Substitutions in a nanobody designed against SoxS

The target is the superoxide response transcriptional regulator SoxS from Enterobacterales: MSHQEIINTLTAWIDEHIDQPMNIDVVAKKSGYSKWYLQRMFRTVKRQTLGEYIRQRRLLMAAEALRTTERPIFDIAMDYGYVSQQTFSRVFRREFDRTPTDYRQSA

The binder starts as this nanobody: EVQLVESGGGLVQTGGSLRLSCTASGSLIFFVNLGWYRQVPGTQYELVAGIYLPGRIKYEDSVKGRFTISRDNAKNTLYLQMNSLKPEDTGMYYCAGRIILRDDYSWGQGTQVTVSS

This is the structural model for those sequences.
């Protein structure tokens, strides 16, 4: 199986489980690969670290949850790995130029 | 790391149309904003049209009703349809955007649009 095929499978799995605890240790345990080998493959295929990928996907999925659900912002923040709603809101405002509340209400 | 490549510029007469394309080397879903900027020699860059997550579109006032921005995520391509072109639309057009959780903008090399009288 090529590095591309391995990483495609792993990213599909990450996307399915992104609302659960997620880091390189979890992915390594699931995949059976060492953390160092995973990072090497991921940098080769995606040209970024696995951690960077997970952070990007989590924030995008949190943004989608804001628009597609009525779940409390606190719960969304916790599900996607933020230590507090305040931290989530700060990061979200910086990235999307609006608060999570405003984003939820926008078109 | 993500590369943006513009195409579709050229010389066109007043009242004509052009369609610009911008192809990304990676997925467009990671861009929190992505759009078209233009620069007339000796001036600053100005936003012409942009798409902002989750899909909000913004146009510069002078192009509203004449230009249409769109994207095709399957082809990783952003478009700008430019109709009813005027000489003041002449300039270098750039595709640019910012990937989520990154600090800097990714910029293309630009494509020249020249509108003759």
């Amino acid at each position: 199986m090529s590095h591309q095929e391995i990483i495609n499978t792993l990213t599909a799995w990450i996307d399915e489980h992104i609302d659960q605890p997620m880091n390189i240790d979890v992915v390594a345990k699931k995949s059976g690969y060492s953390k160092w080998y995973l990072q090497r493959m991921f940098r080769t295929v995606k040209r970024q670290t696995l951690g960077e990928y997970i952070r990007q996907r989590r924030l995008l999925m949190a943004a989608e949850a804001l628009r597609t659900t009525e779940r409390p912002i606190f719960d969304i923040a916790m599900d996607y790995g933020y230590v507090s709603q305040q931290t989530f809101s700060r990061v979200f405002r910086r990235e999307f130029d609006r608060t999570p509340t405003d984003y939820r209400q926008s078109a | 790391e993500v590369q943006l490549v513009e195409s579709g510029g050229g010389l066109v007469q007043t009242g004509g149309s052009l369609r610009l394309s911008c192809t990304a080397s990676g997925s467009l879903i990671f861009f929190v904003n992505l759009g078209w900027y233009r620069q007339v020699p000796g001036t600053q860059y100005e936003l012409v049209a942009g798409i902002y997550l989750p899909g909000r579109i913004k146009y510069e006032d002078s192009v509203k009703g004449r230009f249409t921005i769109s994207r095709d995520n399957a082809k990783n391509t952003l478009y700008l349809q430019m109709n009813s072109l005027k000489p003041e639309d002449t300039g270098m057009y750039y595709c640019a955007g910012r990937i989520i959780l990154r600090d800097d903008y990714s910029w293309g090399q630009g494509t020249q649009v020249t509108v003759s009288s």

The site is largely helical, with the target's hydrophobic Leu59, Leu60 and Phe96 lying among polar residues such as Gln56, Arg57 and Glu95. All three binding loops of the nanobody, CDR1 to CDR3, reach it. Numbering is sequential along each chain and follows no antibody scheme. Structures and binding changes alike are computed, not measured. Each mutant is made from the best design so far, called the template.

When phenylalanine 30 to asparagine, valine 32 to isoleucine and isoleucine 100 to alanine are applied, binding should weaken greatly. No reliable complex emerges. In the template, binder Ile100 in CDR3 rests against target Gln56, Leu59, Leu60 and Phe96. Alanine may be too small to cover them, though the CDR1 substitutions could also contribute.

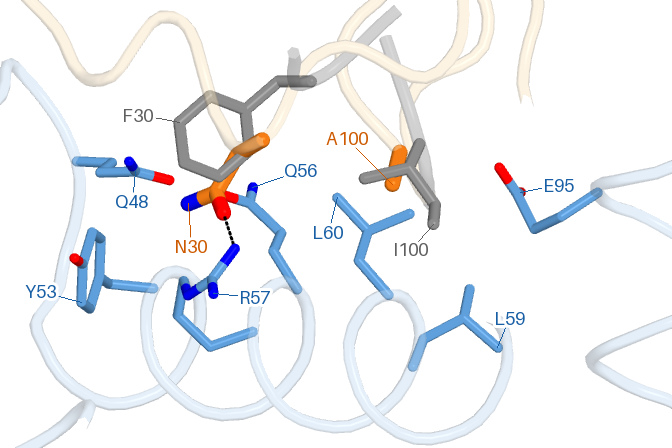
Phenylalanine 30 to asparagine and isoleucine 100 to alanine, old side chains gray and new orange, with target Gln56, Arg57, Leu59 and Leu60 in blue. The close-ups each come from a single predicted structure, whose polar contacts are dashed; the discussion ignores those that don't recur across predictions.

Under phenylalanine 30 to isoleucine, proline 54 to glutamate and leucine 101 to phenylalanine, predicted binding is far worse, and the binder's placement is uncertain. Binder Pro54 in CDR2 originally meets target Arg67 and Tyr103, while binder Leu101 fits against target Arg55, Gln56, Leu59 and Glu95, where a ring might be too bulky.

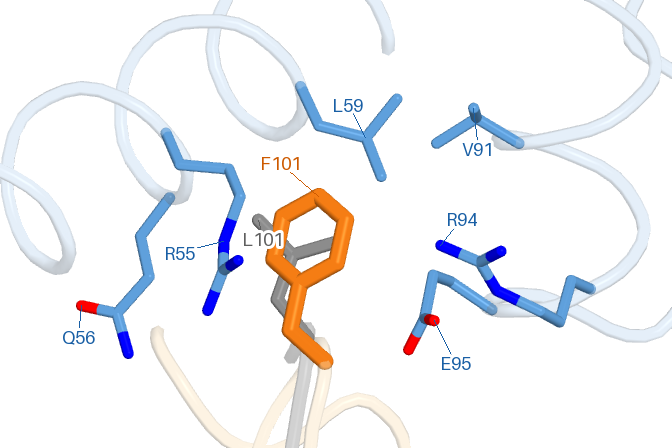
Leucine 101 to phenylalanine, with target Arg55, Gln56, Leu59 and Glu95.

With phenylalanine 30 to leucine, leucine 53 to glycine and glycine 55 to aspartate, the modelled grip is tighter, and this mutant becomes the template. Binder Leu30 keeps the ring's contacts with target Tyr53, Gln56 and Arg57 but loses Leu60. In CDR2, position 53 trades packing against target Phe96 for a backbone hydrogen bond to target Arg98, and binder Asp55 forms new salt bridges with target Arg67 and Arg98. This charge pairing plausibly helps.

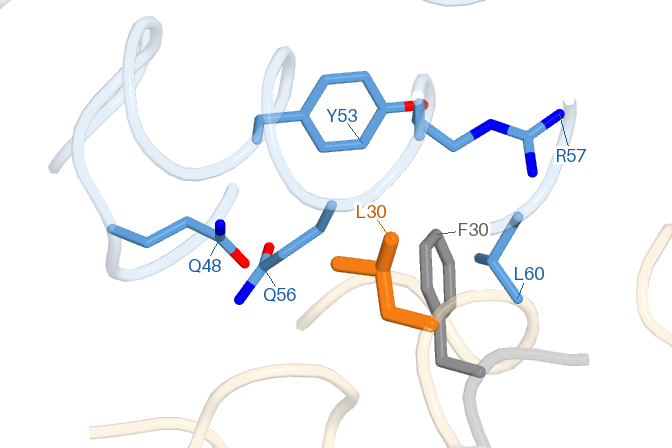
Phenylalanine 30 to leucine, with target Tyr53, Gln56, Arg57 and Leu60.

The mutant with valine 32 to leucine, isoleucine 99 to histidine and leucine 101 to tyrosine is dropped, with far worse predicted binding and no dependable pose. Binder Val32 and Ile99 only graze the target in the template, so suspicion falls on another ring at the closely packed position 101.

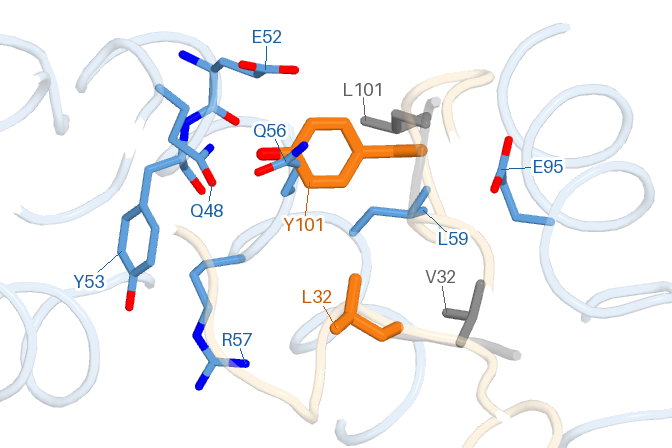
Leucine 101 to tyrosine and valine 32 to leucine, overlaid on the template's pose, with target Gln56, Leu59 and Glu95.

When glycine 26 to proline, glycine 53 to aspartate and isoleucine 100 to valine are introduced, binding should weaken sharply. The complex is unresolved. Replacing the glycines may restrict the CDR1 and CDR2 backbones, and valine offers less surface to the target's hydrophobic patch.

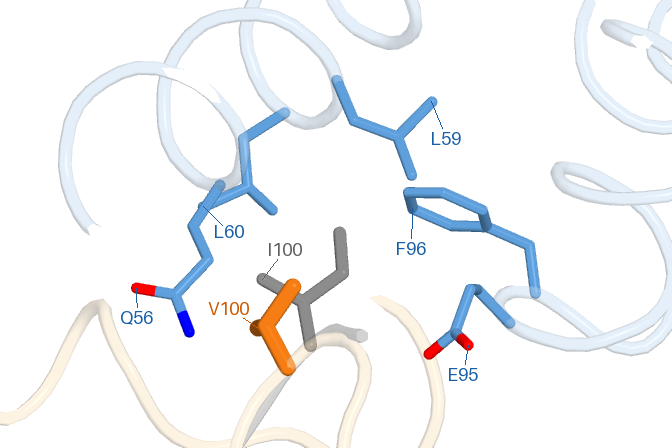
Isoleucine 100 to valine, overlaid on the template's pose, with target Leu59, Leu60 and Phe96.

Under valine 32 to isoleucine and proline 54 to valine, computed binding is better, and both are carried forward. Binder Val32 only brushes target Leu60 and Glu95, whereas the longer isoleucine reaches target Phe96. Binder Val54 touches that ring as proline does, so fuller burial of it may explain the gain.

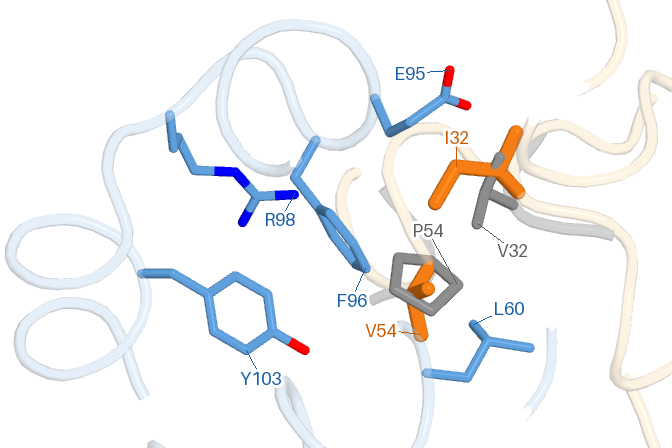
Proline 54 to valine and valine 32 to isoleucine, with target Leu60, Glu95, Phe96 and Tyr103.

With leucine 28 to isoleucine in CDR1 and tyrosine 105 to glutamate in CDR3, the predicted grip is looser. Neither position holds a steady target contact before or after, so the effect seems indirect. Binder Gly53 and Asp55 release target Arg98, and binder Val54 shifts from target Phe96 to Ala63.

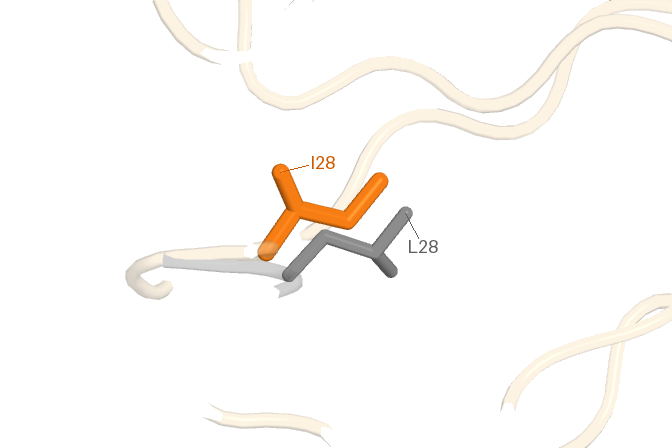
Leucine 28 to isoleucine, with no target residue close enough to draw.

The mutant with leucine 28 to isoleucine, leucine 34 to methionine and tyrosine 105 to glutamate is kept as the template, with better predicted binding. It differs from the preceding mutant only by Met34 in CDR1, which therefore makes the difference in this background. The contacts do not explain why: none of these positions steadily touches the target, and binder Arg102 loses its salt bridge to target Glu52.

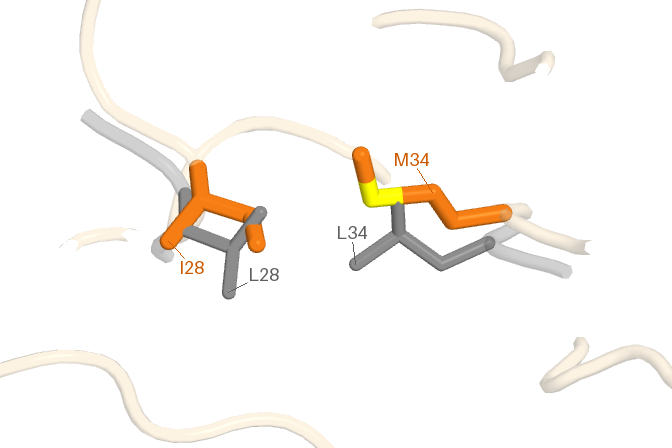
Leucine 28 to isoleucine and leucine 34 to methionine, with no target residue close enough to draw.

When arginine 98 to tyrosine and isoleucine 100 to methionine are applied in CDR3, binding should weaken greatly. No pose is trustworthy. Tyrosine cannot reproduce the salt bridge from binder Arg98 to target Glu95, and flexible methionine may fit the hydrophobic patch less well than branched isoleucine.

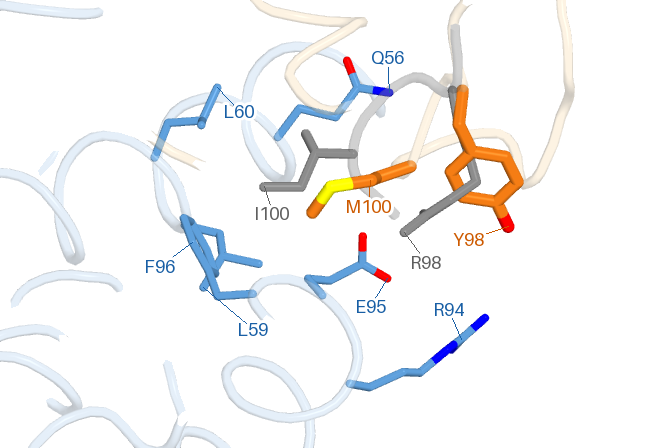
Isoleucine 100 to methionine and arginine 98 to tyrosine, overlaid on the template's pose, with target Leu59, Leu60, Glu95 and Phe96.

Under leucine 30 to methionine and arginine 98 to glutamine, expected binding is far worse, with no settled placement. Glutamine is polar but neutral, so the charge pairing with target Glu95 is again removed. Methionine's effect beside target Tyr53, Gln56 and Arg57 cannot be separated from this.

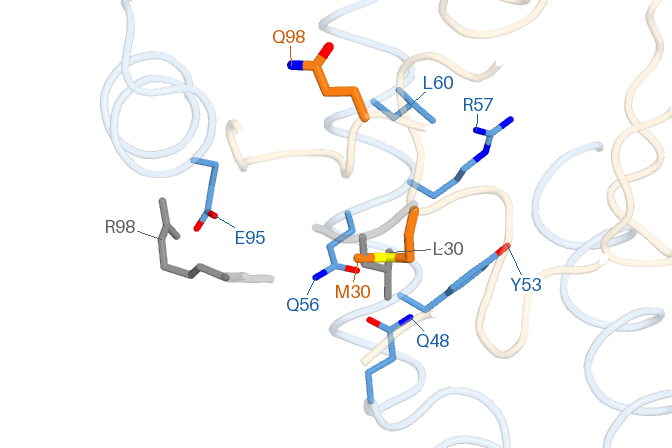
Leucine 30 to methionine and arginine 98 to glutamine, with target Tyr53, Gln56, Arg57 and Glu95.

With isoleucine 28 to leucine and isoleucine 32 to valine, the modelled grip is looser. Binder position 28 remains without a steady contact. The shorter Val32 retains target Phe96 but no longer packs against target Glu95, suggesting that isoleucine's extra carbon is useful.

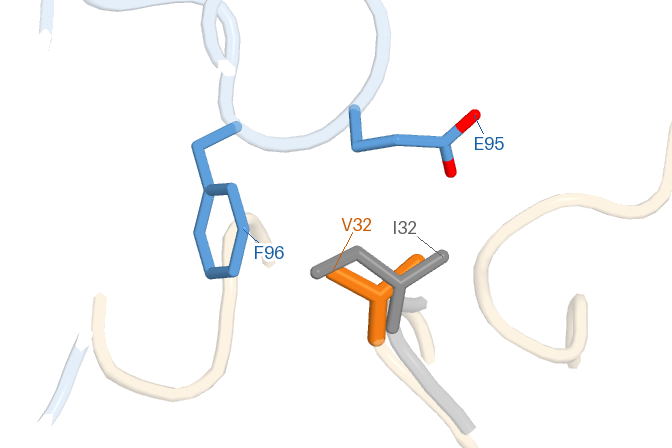
Isoleucine 32 to valine, with target Glu95 and Phe96.

The mutant with arginine 98 to tyrosine and leucine 101 to glycine is discarded, with far worse computed binding and no reliable complex. Both original side chains engage target Glu95, by charge and by packing respectively, so CDR3 probably loses much of its anchorage.

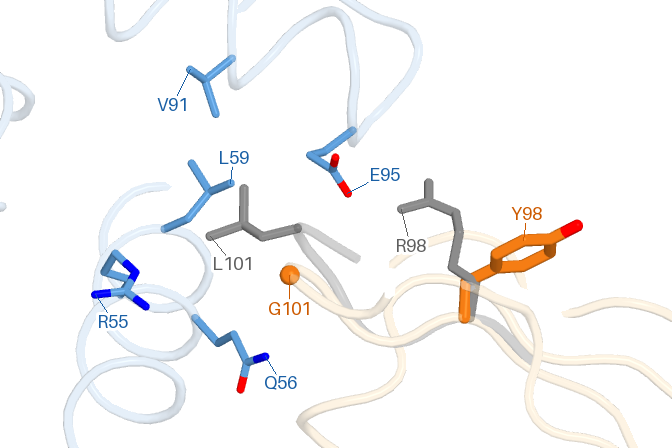
Leucine 101 to glycine and arginine 98 to tyrosine, overlaid on the template's pose, with target Arg55, Leu59 and Glu95.

When aspartate 55 to glycine and arginine 98 to glutamate are introduced, binding should weaken sharply. The binder cannot be placed with confidence. Glycine removes the partner of target Arg67 and Arg98, and glutamate would likely repel target Glu95.

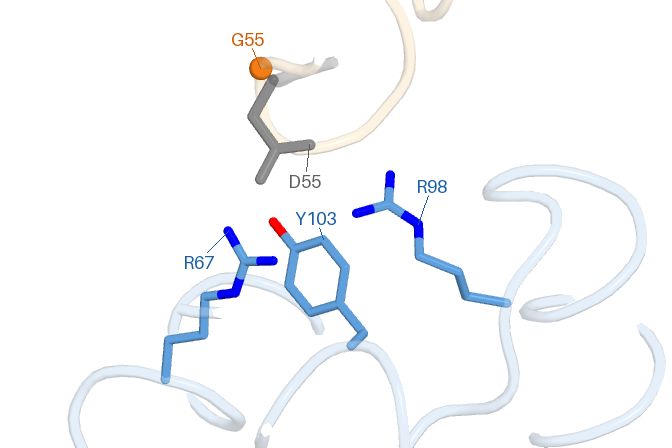
Aspartate 55 to glycine, overlaid on the template's pose, with target Arg67, Arg98 and Tyr103.

Under isoleucine 29 to lysine and aspartate 55 to asparagine, predicted binding is far worse. Binder Lys29 gains a salt bridge to target Asp15 but, still lying against target Arg57, brings like charges together. Binder Asn55 offers only a hydrogen bond to target Arg67 in place of the salt bridges, and neighbouring CDR2 contacts with target Phe96 and Arg98 disappear.

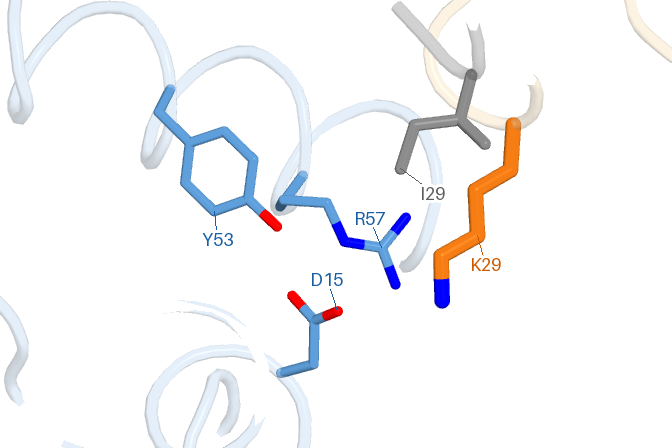
Isoleucine 29 to lysine, with target Asp15, Tyr53 and Arg57.

With glycine 26 to arginine, arginine 56 to leucine and arginine 98 to lysine, the computed grip is much looser. Binder Arg26 gains contact with target Arg47, and binder Lys98 preserves the bridge to target Glu95. The damage may lie in CDR2: Leu56 meets target Arg67 but forfeits arginine's salt bridge to target Asp97, while binder Gly53 and Val54 also lose contacts.

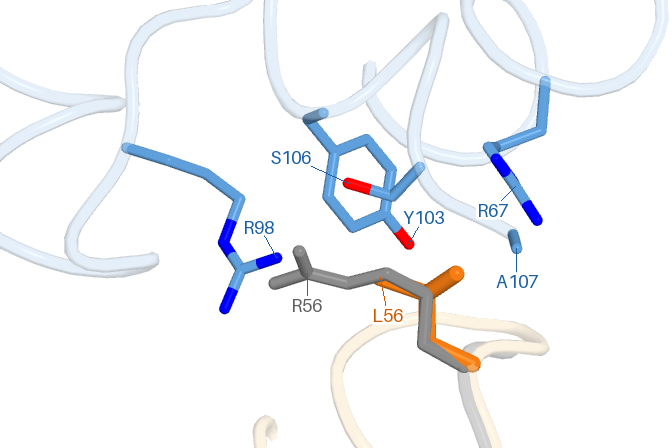
Arginine 56 to leucine, the template overlaid on the mutant's pose, with target Arg67, Arg98 and Tyr103.

The mutant with leucine 30 to glycine, aspartate 55 to isoleucine and isoleucine 100 to alanine is dropped, with far worse predicted binding and an undetermined pose. Every loop gives up something, packing surface in CDR1 and CDR3 and charge in CDR2, so no single cause can be assigned.

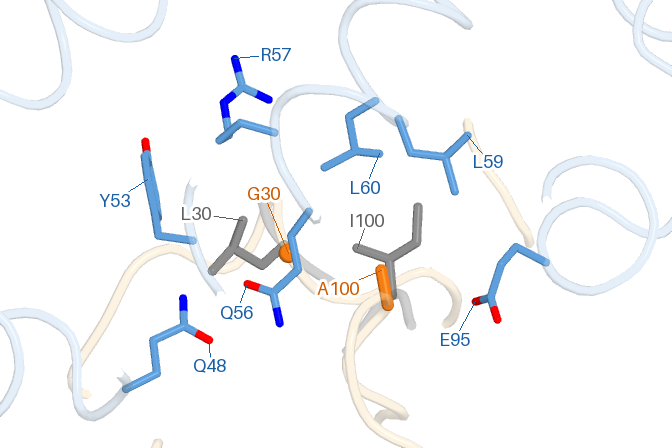
Isoleucine 100 to alanine and leucine 30 to glycine, overlaid on the template's pose, with target Tyr53, Gln56, Leu59 and Leu60.

When serine 27 to glycine and leucine 30 to asparagine are applied, binding is expected to strengthen, and both enter the template. Binder Asn30 hydrogen-bonds to target Gln56 and Arg57, which leucine can only lean against, and touches target Leu60. Binder position 27 loses its hydrogen bond to target Lys46, but binder Gly26 and Glu1 gain backbone hydrogen bonds to target Lys46 and Arg47 respectively, perhaps helped by glycine's flexibility. The first mutant also carries Asn30, so its result probably reflects the accompanying substitutions or background.

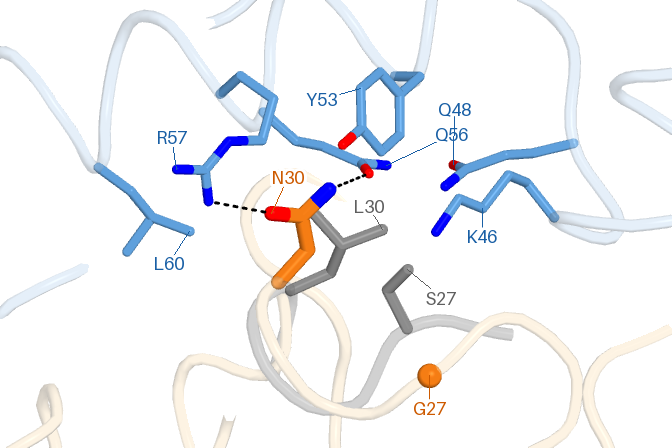
Leucine 30 to asparagine and serine 27 to glycine, with target Lys46, Gln56, Arg57 and Leu60.

Under valine 54 to alanine, leucine 101 to isoleucine and arginine 102 to leucine, modelled binding is far worse, with no clear pose. Binder Arg102 only skims the target in the template. Likelier causes are alanine's shorter reach toward target Phe96 and Tyr103 and the altered branching at binder position 101.

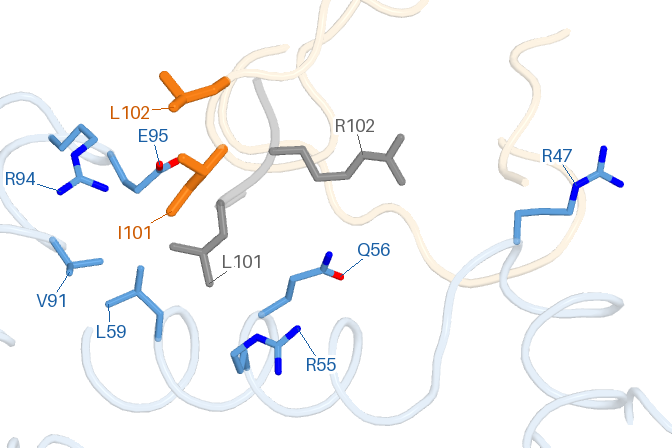
Leucine 101 to isoleucine and arginine 102 to leucine, overlaid on the template's pose, with target Arg47, Gln56, Leu59 and Glu95.

With asparagine 30 to phenylalanine and isoleucine 32 to valine, the predicted grip is much looser. Binder Phe30 touches target Leu60 but cannot supply asparagine's hydrogen bonds, and binder Val32 loses target Phe96. Other CDR1 contacts with target Lys46 and Arg57 vanish, and a regained backbone hydrogen bond between binder Ile100 and target Gln56 apparently cannot compensate.

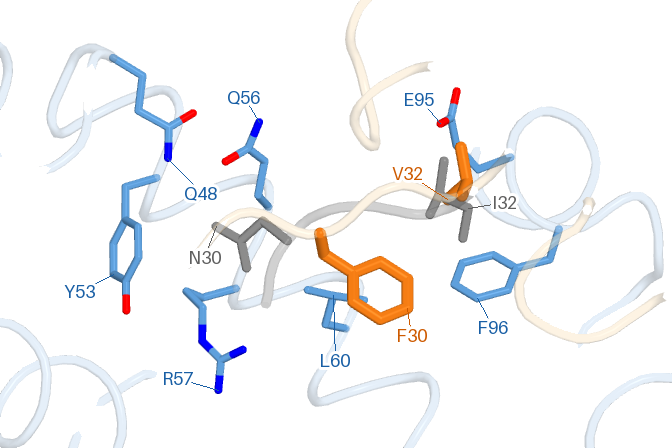
Asparagine 30 to phenylalanine and isoleucine 32 to valine, with target Gln56, Arg57, Leu60 and Phe96.

The best design carries Gly27, Ile28, Asn30, Ile32, Met34, Gly53, Val54, Asp55 and Glu105, and is predicted to bind far better than the start, with a confidently modelled interface: EVQLVESGGGLVQTGGSLRLSCTASGGIINFINMGWYRQVPGTQYELVAGIYGVDRIKYEDSVKGRFTISRDNAKNTLYLQMNSLKPEDTGMYYCAGRIILRDDESWGQGTQVTVSS

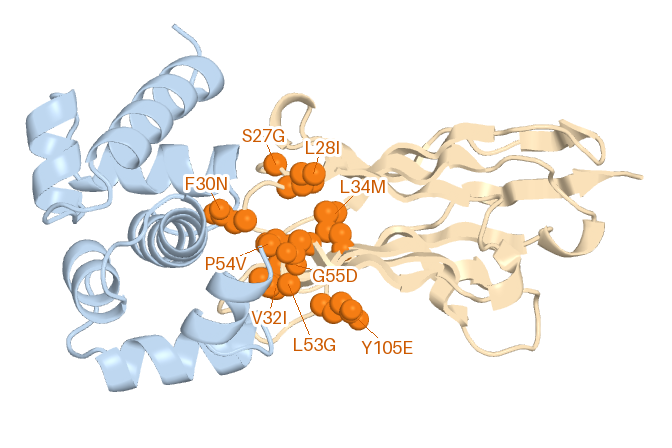
The final complex, target pale blue and binder pale orange, with side chains that differ from the start as orange spheres.

The predictions favor an aliphatic core on the binder: Ile100 and Leu101 over the target surface around Gln56, Leu59 and Glu95, with Ile32 and Val54 against target Phe96. Around it they favor complementary charges, pairing binder Arg98 with target Glu95, binder Asp55 with target Arg67 and Arg98, and binder Arg56 with target Asp97. In CDR1 they favor a hydrogen-bonding Asn30 together with Gly27, and Met34 away from the contacts.

They disfavor resizing or reshaping binder positions 100 and 101, removing the charges at 55, 56 or 98, shortening Ile32, and placing lysine beside target Arg57. Even the charge-preserving lysine at binder position 98 appears only in a mutant predicted to bind far worse. Since only Met34 is isolated by a direct comparison, the other preferences are inferences from substitutions made together.